Biochemist: What surface of the target does this binder cover?

Structural biologist: It covers several strands and adjoining loops of a gammaproteobacterial glycine cleavage system transcriptional repressor. The structures and binding effects here are all computed, not measured.

Biochemist: The target sequence is: MQHLVLTVIGADQTGLVKSLSEILNKNEANWLASNLSHLRGYFAGVIEVAVPESNLVSLTNELSNIVGLTVTTYLSNHVEAHQEQELEFVITGNDRRGIVQDLASVISHKGANIVSFVSTHQTAPNWGGELFHAVARVILPAGLSADVIVEALEQLASDIIVDVELDKAS

The starting nanobody, numbered sequentially along its chain, is: EVQLVESGGGLVQPGGSLRLSCAASGGIFSTDYMGWFRQAPGKEREFVAAISLKSGKTAYADSVKGRFTISADNSKNTAYLQMNSLKPEDTAVYYCAKADLDLRIDWGQGTLVTVSS

Structure prediction before any mutation:
């Protein structure tokens, strides 16, 4: 079995997940982990797939021919390991240009790795400003405390709150 | 439904202090945020301070940092804004707000703070 990571993107329409799953099944591929979203009229995300080596070329060709989706495939030689310490940072505050770049730079500079980043922004009904909310799942290197990252993130602006979730319910 | 009731506004001289309170009813969950905003006549409503009810972490507008302190008492479902070293520029209607993780905001009706000689 070969492991692939797929990227998918296309204009949102019905049946895209069904079309992907049919092609995977036809090639004896197994749909494993995935993260897919709808944003601004587009369907996009990533899918981990296991496929027999003999079907790899056939699968790749069929994925590239899907009408309405752009699919890119990547072979993975990554050995799956049990999860290291993963923390969830919840960041809330006033939105501004560059806030995501600043958050990512702080986390990266401390040697931590962002493995998931979900953000939203919203105009308050009675307020001319905008609110920013993000949840970042981060893997910490050994010996780094969450407090170091929280303090660094909070130094970016006085009007953001950074919370840490030690346990994540799923 | 959540109801937010502000109190503690009034007239104060420059350099004085006031403490605003915001009582919430209808069950505030500890993962929510409470905060204060203000609106001076002819100006847009602006952020003042916020607190996470889960962690107690706080945030402030630069214009009030060091002078204002937000706190909360979860046993009373109440947030407080201690305002020290008040300036005429702090004159505004102060609104309590609650924000949840879905960015839904509930607003109080406001309490007037006037800083004048």
């Amino acid at each position: 079995m070969q492991h692939l990571v797929l990227t998918v993107i296309g204009a949102d329409q019905t049946g895209l997940v069904k079309s992907l799953s049919e092609i995977l099944n036809k090639n004896e591929a197994n749909w494993l982990a995935s993260n897919l979203s709808h944003l601004r009229g587009y369907f996009a995300g990533v899918i981990e797939v296991a496929v027999p080596e003999s079907n790899l070329v056939s699968l790749t060709n069929e994925l590239s021919n899907i009408v309405g989706l752009t699919v890119t495939t990547y072979l993975s030689n990554h050995v799956e390991a049990h999860q290291e310490q993963e923390l969830e940072f919840v960041i809330t505050g006033n939105d501004r240009r560059g806030i995501v770049q600043d958050l990512a730079s702080v986390i990266s500079h401390k040697g931590a790795n962002i493995v998931s980043f979900v953000s939203t922004h919203q105009t308050a009904p009675n307020w001319g400003g905008e609110l920013f909310h993000a949840v970042a799942r981060v893997i910490l290197p050994a010996g780094l405390s969450a407090d170091v990252i929280v303090e660094a993130l909070e130094q970016l602006a006085s009007d953001i709150i950074v919370d840490v979730e030690l346990d994540k319910a799923s | 439904e959540v109801q937010l009731v502000e109190s503690g506004g009034g007239l104060v001289q420059p350099g004085g202090s006031l403490r605003l309170s915001c009582a919430a009813s209808g069950g505030i969950f500890s993962t929510d945020y409470m905060g204060w905003f203000r609106q001076a006549p002819g100006k847009e409503r602006e952020f003042v301070a916020a607190i996470s009810l889960k962690s107690g972490k706080t945030a402030y507008a630069d214009s009030v940092k060091g002078r204002f302190t937000i706190s909360a008492d979860n046993s009373k479902n109440t947030a407080y804004l201690q305002m020290n070293s008040l300036k005429p520029e702090d004159t505004a209607v102060y609104y309590c707000a609650k924000a949840d993780l879905d960015l839904r905001i509930d607003w109080g009706q406001g309490t007037l703070v006037t800083v004048s000689s």

Is a variant with leucine in place of the binder's Gly35 and glutamine in place of Ala99 predicted to bind more strongly?

Structural biologist: Yes, and it becomes the baseline. Neither original residue makes steady contact. Both replacements reach target Leu131, and Gln99 also packs against and hydrogen-bonds to target His133. They probably fill empty space, though their contributions can't be separated.

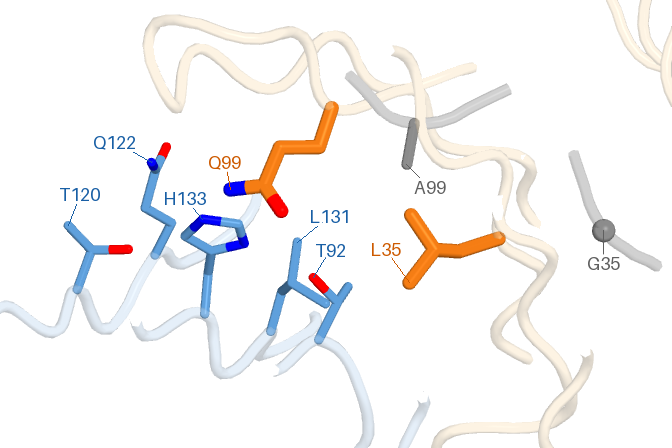
Leu35 and Gln99 near target Leu131 and His133, with old side chains gray, new ones orange and target residues blue. Here and below, any dashes link polar atoms that lie close in one sampled model; some don't hold up in repeat predictions, and the text doesn't count them.

Biochemist: Any benefit from tyrosine in place of Ala59 and threonine in place of Leu103?

Structural biologist: None; predicted binding is far worse. Ala59 lies against target Asp159, Ile160 and Ile161, and Leu103 against target His133. The variant has no reliable pose, so crowding by tyrosine is only a guess.

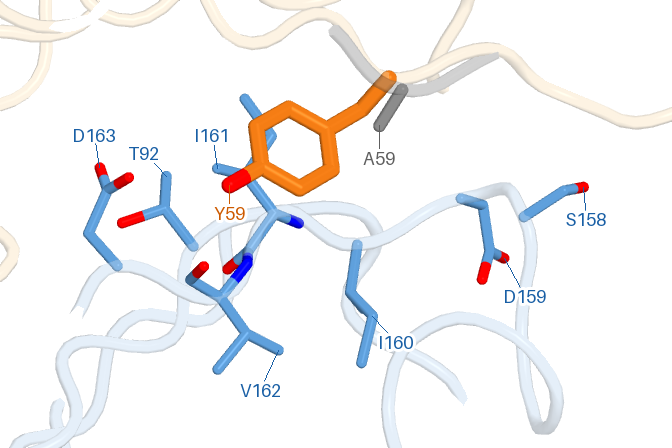
Tyrosine at 59, overlaid on the earlier pose, near target Asp159, Ile160 and Ile161.

Biochemist: Is binding worse or better with serine in place of Ala50 and valine in place of Ile51?

Structural biologist: Worse, in the prediction. Both CDR2 positions only graze target Ile161, before and after. Some framework contacts disappear, but nothing local explains why.

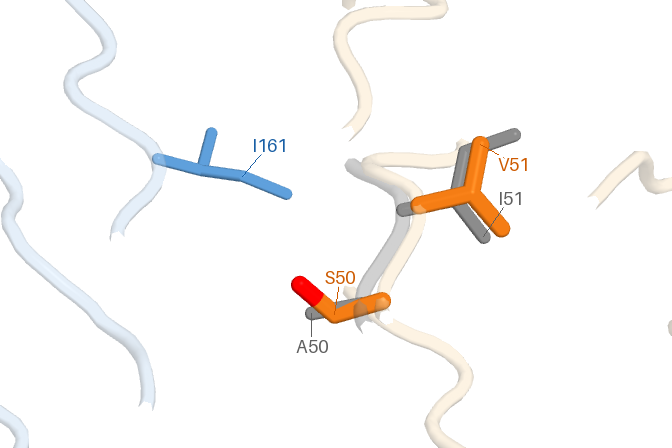
Ser50 and Val51 near target Ile161.

Biochemist: With arginine in place of Lys54 and phenylalanine in place of Leu103, is it a poorer binder than the baseline?

Structural biologist: No, it's predicted to be better, and both are kept. Arginine retains lysine's salt bridge to target Glu165 and adds one to Asp163. In CDR3, where leucine packs on target His133, the broader ring also covers Val118, Ser119, Thr120 and Val135. Either could help.

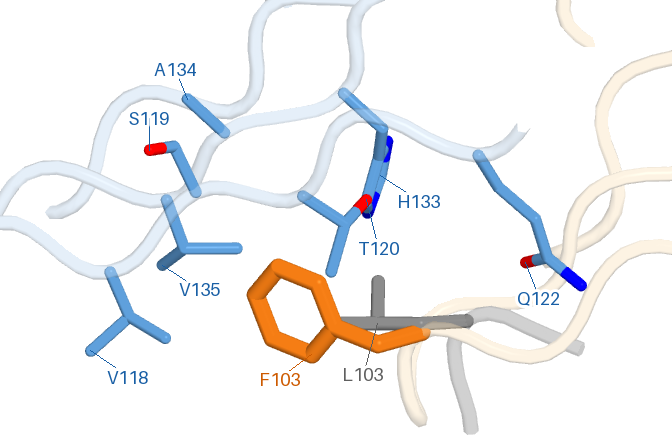
Phenylalanine at 103 near target Val118, Thr120, His133 and Val135.

Biochemist: Do valine in place of Thr58 and leucine in place of Phe103 strengthen binding?

Structural biologist: No, it appears weaker in the model. Position 58 hardly reaches target Ile161 either way. Leucine gives up target Val118, Ser119 and Val135, the likelier cause.

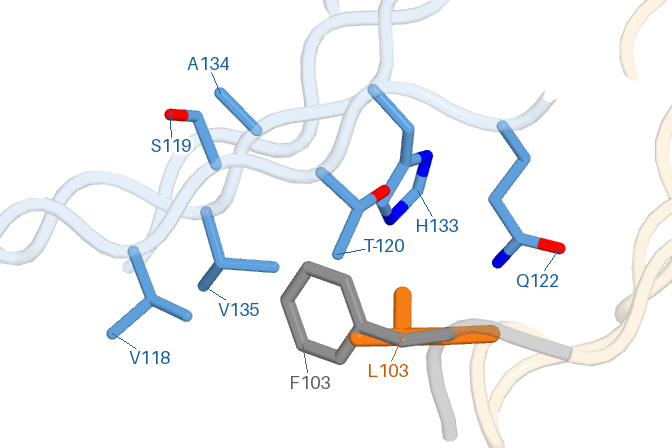
Leucine at 103 near target Thr120, Gln122 and His133.

Biochemist: Any benefit from alanine in place of Phe103?

Structural biologist: None; it's a predicted liability. Alanine still touches target Thr120 and His133 but misses Ser119 and both valines. This lone mutation shows that the ring matters, probably by burying hydrophobic surface.

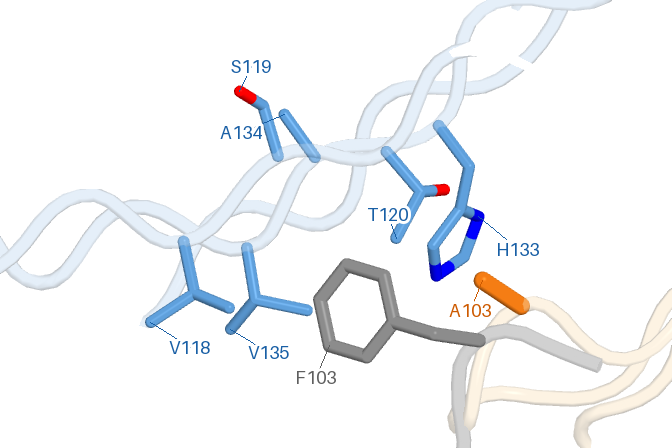
Alanine at 103 near target Val118, Thr120, His133 and Val135.

Biochemist: Worse or better with asparagine in place of Arg54 and threonine in place of Ala59?

Structural biologist: Neither; the prediction is about unchanged, so the baseline stays. Asparagine loses both salt bridges, while threonine adds a hydrogen bond to the backbone of target Ser158. These may offset each other, or the bridges may matter little.

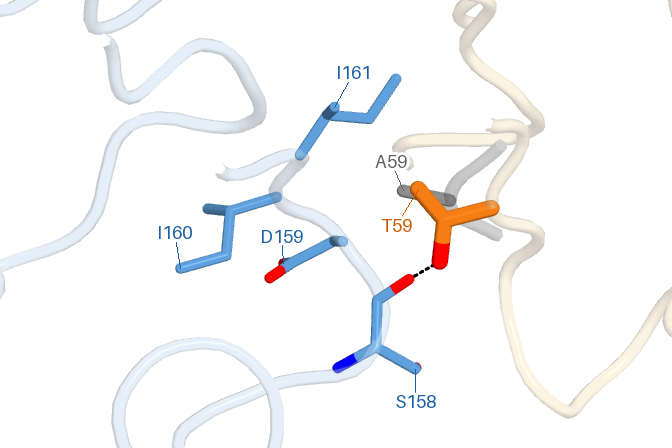
Threonine at 59 near target Ser158, Asp159 and Ile161.

Biochemist: Do glycine in place of Leu35 and lysine in place of Arg54 make a poorer binder?

Structural biologist: Yes, a poorer one is predicted. Glycine loses target Leu131, and lysine keeps only the bridge to target Glu165. Two earlier mutations are undone together, so neither takes the blame alone.

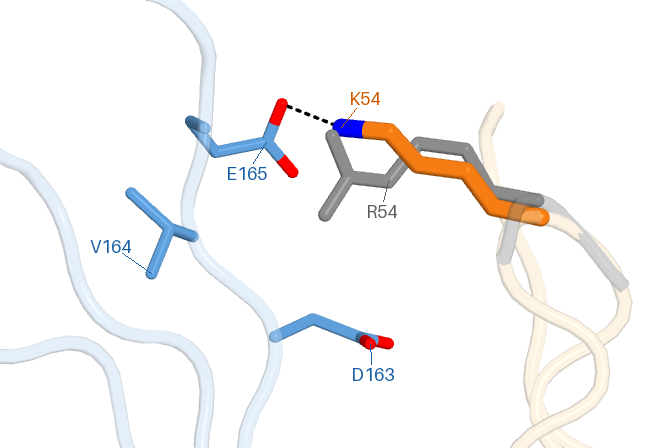
Lysine at 54 near target Asp163, Val164 and Glu165.

Biochemist: Is binding predicted to strengthen with asparagine in place of Leu35?

Structural biologist: No, it appears to weaken. Asparagine still touches target Leu131, so contact alone isn't enough. A polar amide probably suits that hydrophobic neighbor less well than leucine does.

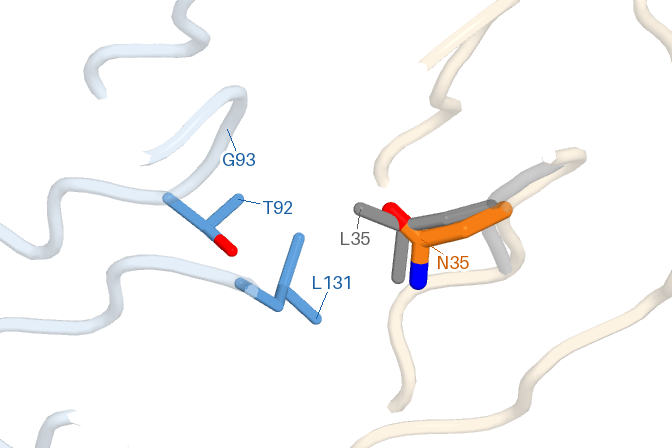
Asparagine at 35 near target Thr92, Gly93 and Leu131.

Biochemist: Any benefit from lysine in place of Tyr33 and serine in place of Asp100?

Structural biologist: None; the predicted loss is large. Tyr33, in CDR1, packs against target Val90, Thr92 and Ile161 and hydrogen-bonds to Asp163. Lysine makes a salt bridge to Asp163 but packs only on Thr92. Position 100 has little contact to lose, so I suspect the missing ring, though serine could alter the CDR3 loop.

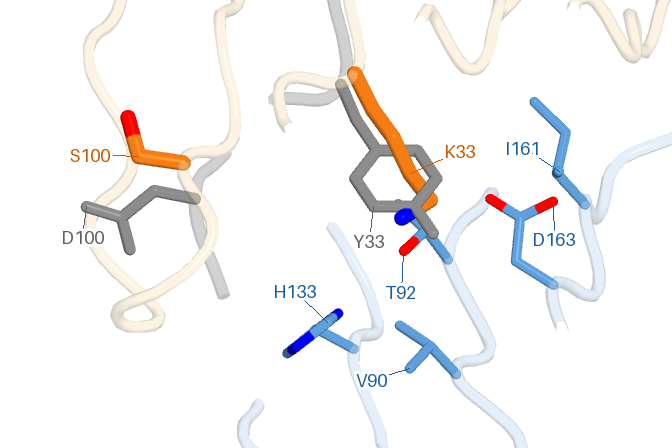
Lys33 and Ser100 near target Val90, Thr92, His133, Ile161 and Asp163.

Biochemist: Worse or better with tryptophan in place of Thr58 and threonine in place of Leu101?

Structural biologist: Neither, as modelled. Even tryptophan only brushes target Ile161. Threonine loses leucine's packing on target Val90, which therefore seems dispensable.

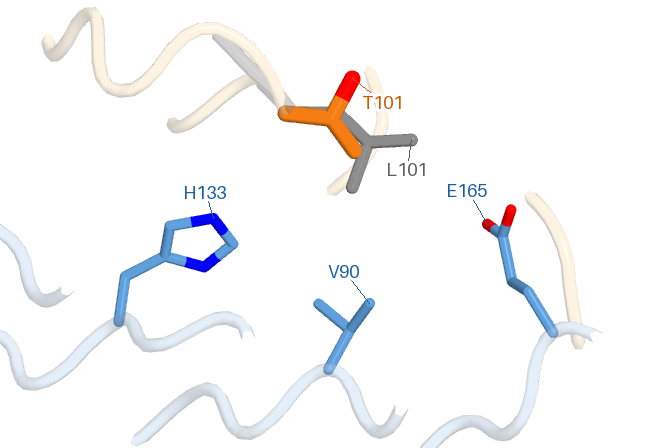
Threonine at 101 near target Val90 and His133.

Biochemist: Is a variant with tryptophan in place of Tyr33 and isoleucine in place of Gln99 a poorer binder?

Structural biologist: No, it's predicted to be equivalent. Tryptophan keeps target Val90, Thr92 and the hydrogen bond to Asp163, trading Ile161 for His133. Isoleucine, like glutamine, lies against target Leu131 and His133. Similar coverage may explain the tie.

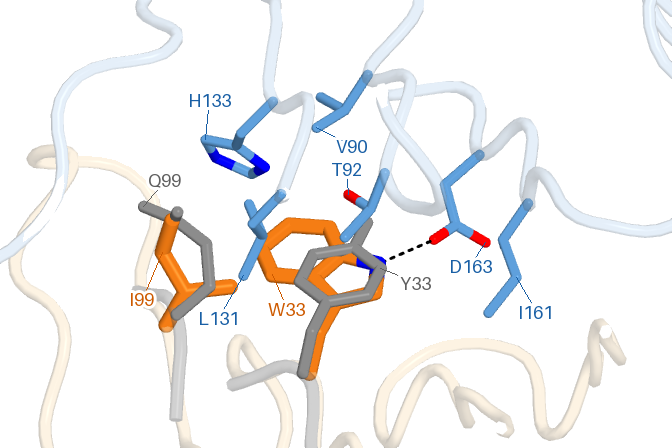
Trp33 and Ile99 near target Val90, Thr92, Leu131, His133 and Asp163.

Biochemist: Do alanine in place of Gln99 and leucine in place of Phe103 give stronger predicted binding?

Structural biologist: No, it appears comparable. Alanine loses target Leu131 but keeps His133. Leucine misses target Val135, yet this time reaches Val118, Ser119 and Ala134. That may be why it costs less here, and it suggests that coverage matters more than aromaticity.

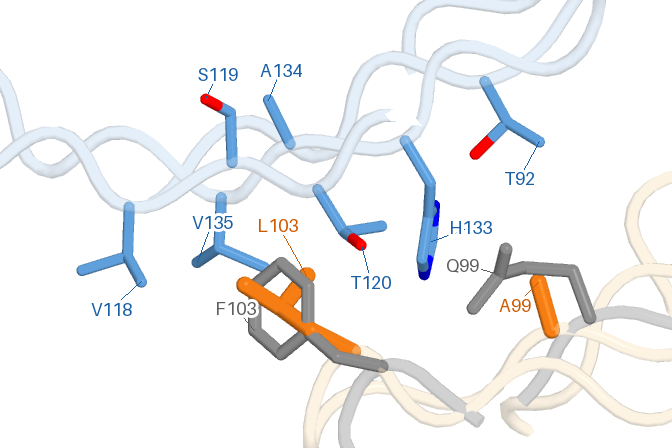
Ala99 and Leu103 near target Val118, Thr120, His133 and Ala134.

Biochemist: Any benefit from methionine in place of Arg54 and tyrosine in place of Phe103?

Structural biologist: No predicted benefit, and no harm. Methionine rests on target Asp163 without salt bridges, while tyrosine preserves most of phenylalanine's contacts. The charge at 54 looks optional.

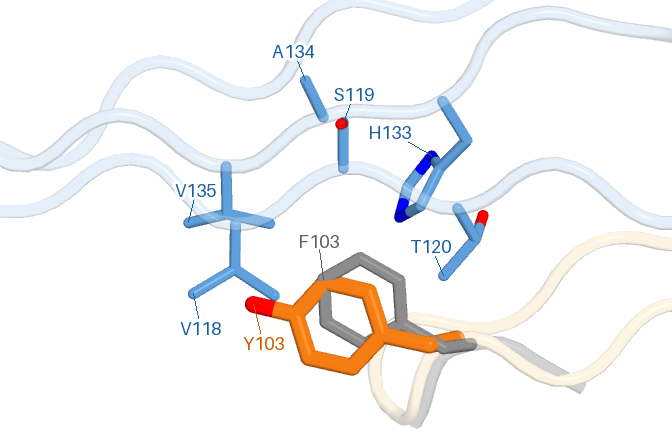
Tyrosine at 103 near target Val118, Thr120, His133 and Val135.

Biochemist: Worse or better with tyrosine in place of both Arg54 and Thr58?

Structural biologist: Neither; predicted binding is much the same. Tyr54 exchanges the salt bridges for packing on target Asp163 and Leu166 and a hydrogen bond to the Glu165 backbone. Position 58 again scarcely touches target Ile161.

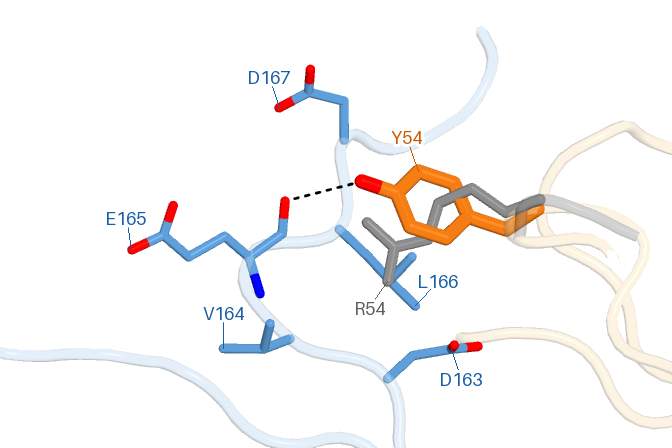
Tyrosine at 54 near target Asp163, Glu165 and Leu166.

Biochemist: Does glutamine in place of Ile105 make a poorer binder?

Structural biologist: No, a better one by prediction, and it becomes the baseline. Both side chains touch target Gln122 and Leu131, so direct contacts don't explain the gain. An amide may suit this partly polar spot, and the binder's Leu35 now also reaches target Thr92 and Gly93.

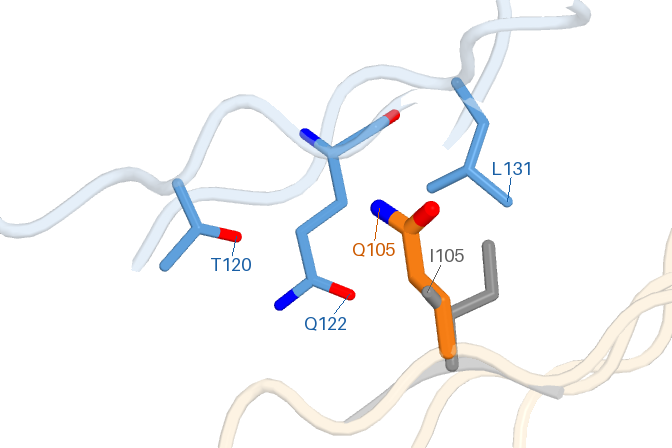
Glutamine at 105 near target Gln122 and Leu131.

Biochemist: Is binding predicted to be stronger with valine in place of Ala50 and tyrosine in place of Gln105?

Structural biologist: No, it appears weaker. Valine now packs on target Ile161 and tyrosine adds target Thr123. However, the binder's Tyr33 loses Ile161, and its Leu35 loses target Thr92 and Gly93. The added bulk may displace more useful contacts.

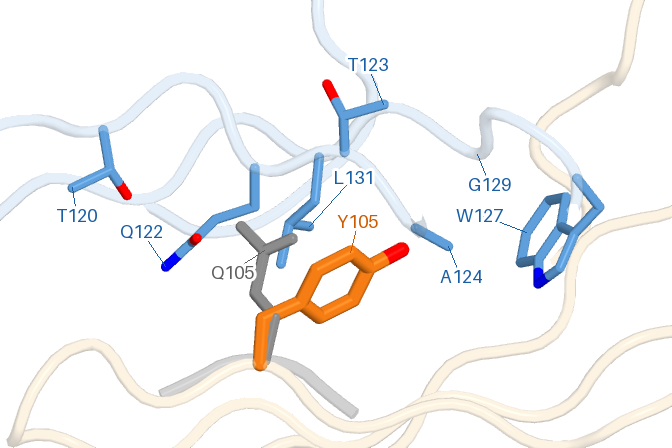
Tyrosine at 105 near target Gln122, Thr123 and Leu131.

Biochemist: Which design comes out best overall?

Structural biologist: The one carrying Leu35, Arg54, Gln99, Phe103 and Gln105. It is predicted to bind far better than the start, with moderate confidence in the interface. Its sequence is: EVQLVESGGGLVQPGGSLRLSCAASGGIFSTDYMLWFRQAPGKEREFVAAISLRSGKTAYADSVKGRFTISADNSKNTAYLQMNSLKPEDTAVYYCAKQDLDFRQDWGQGTLVTVSS

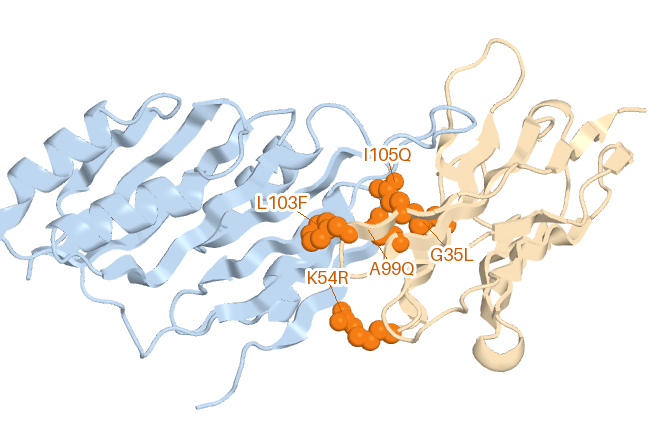
The final complex, with the target pale blue, the binder pale orange and the changed side chains as orange spheres.

Biochemist: What does this target want from a binder?

Structural biologist: The predictions favor a hydrophobic leucine at binder position 35 against target Leu131, and a large side chain at 103, most consistently a ring, across target Val118, Thr120, His133 and Val135. They prefer glutamine to isoleucine at 105, and appear to favor a hydrogen-bonding aromatic at 33, by target Thr92 and Asp163. Binder positions 54, 58, 99 and 101 look more forgiving, though only paired mutations test them. The binder's framework residues Phe37, Arg45 and Trp107 meet the loop around target Trp127, but are never varied.

The predictions argue against asparagine at 35 and alanine at 103. Less certainly, since each comes with a second mutation, they disfavor lysine at 33, tyrosine at 59 or 105, and replacing Ala50.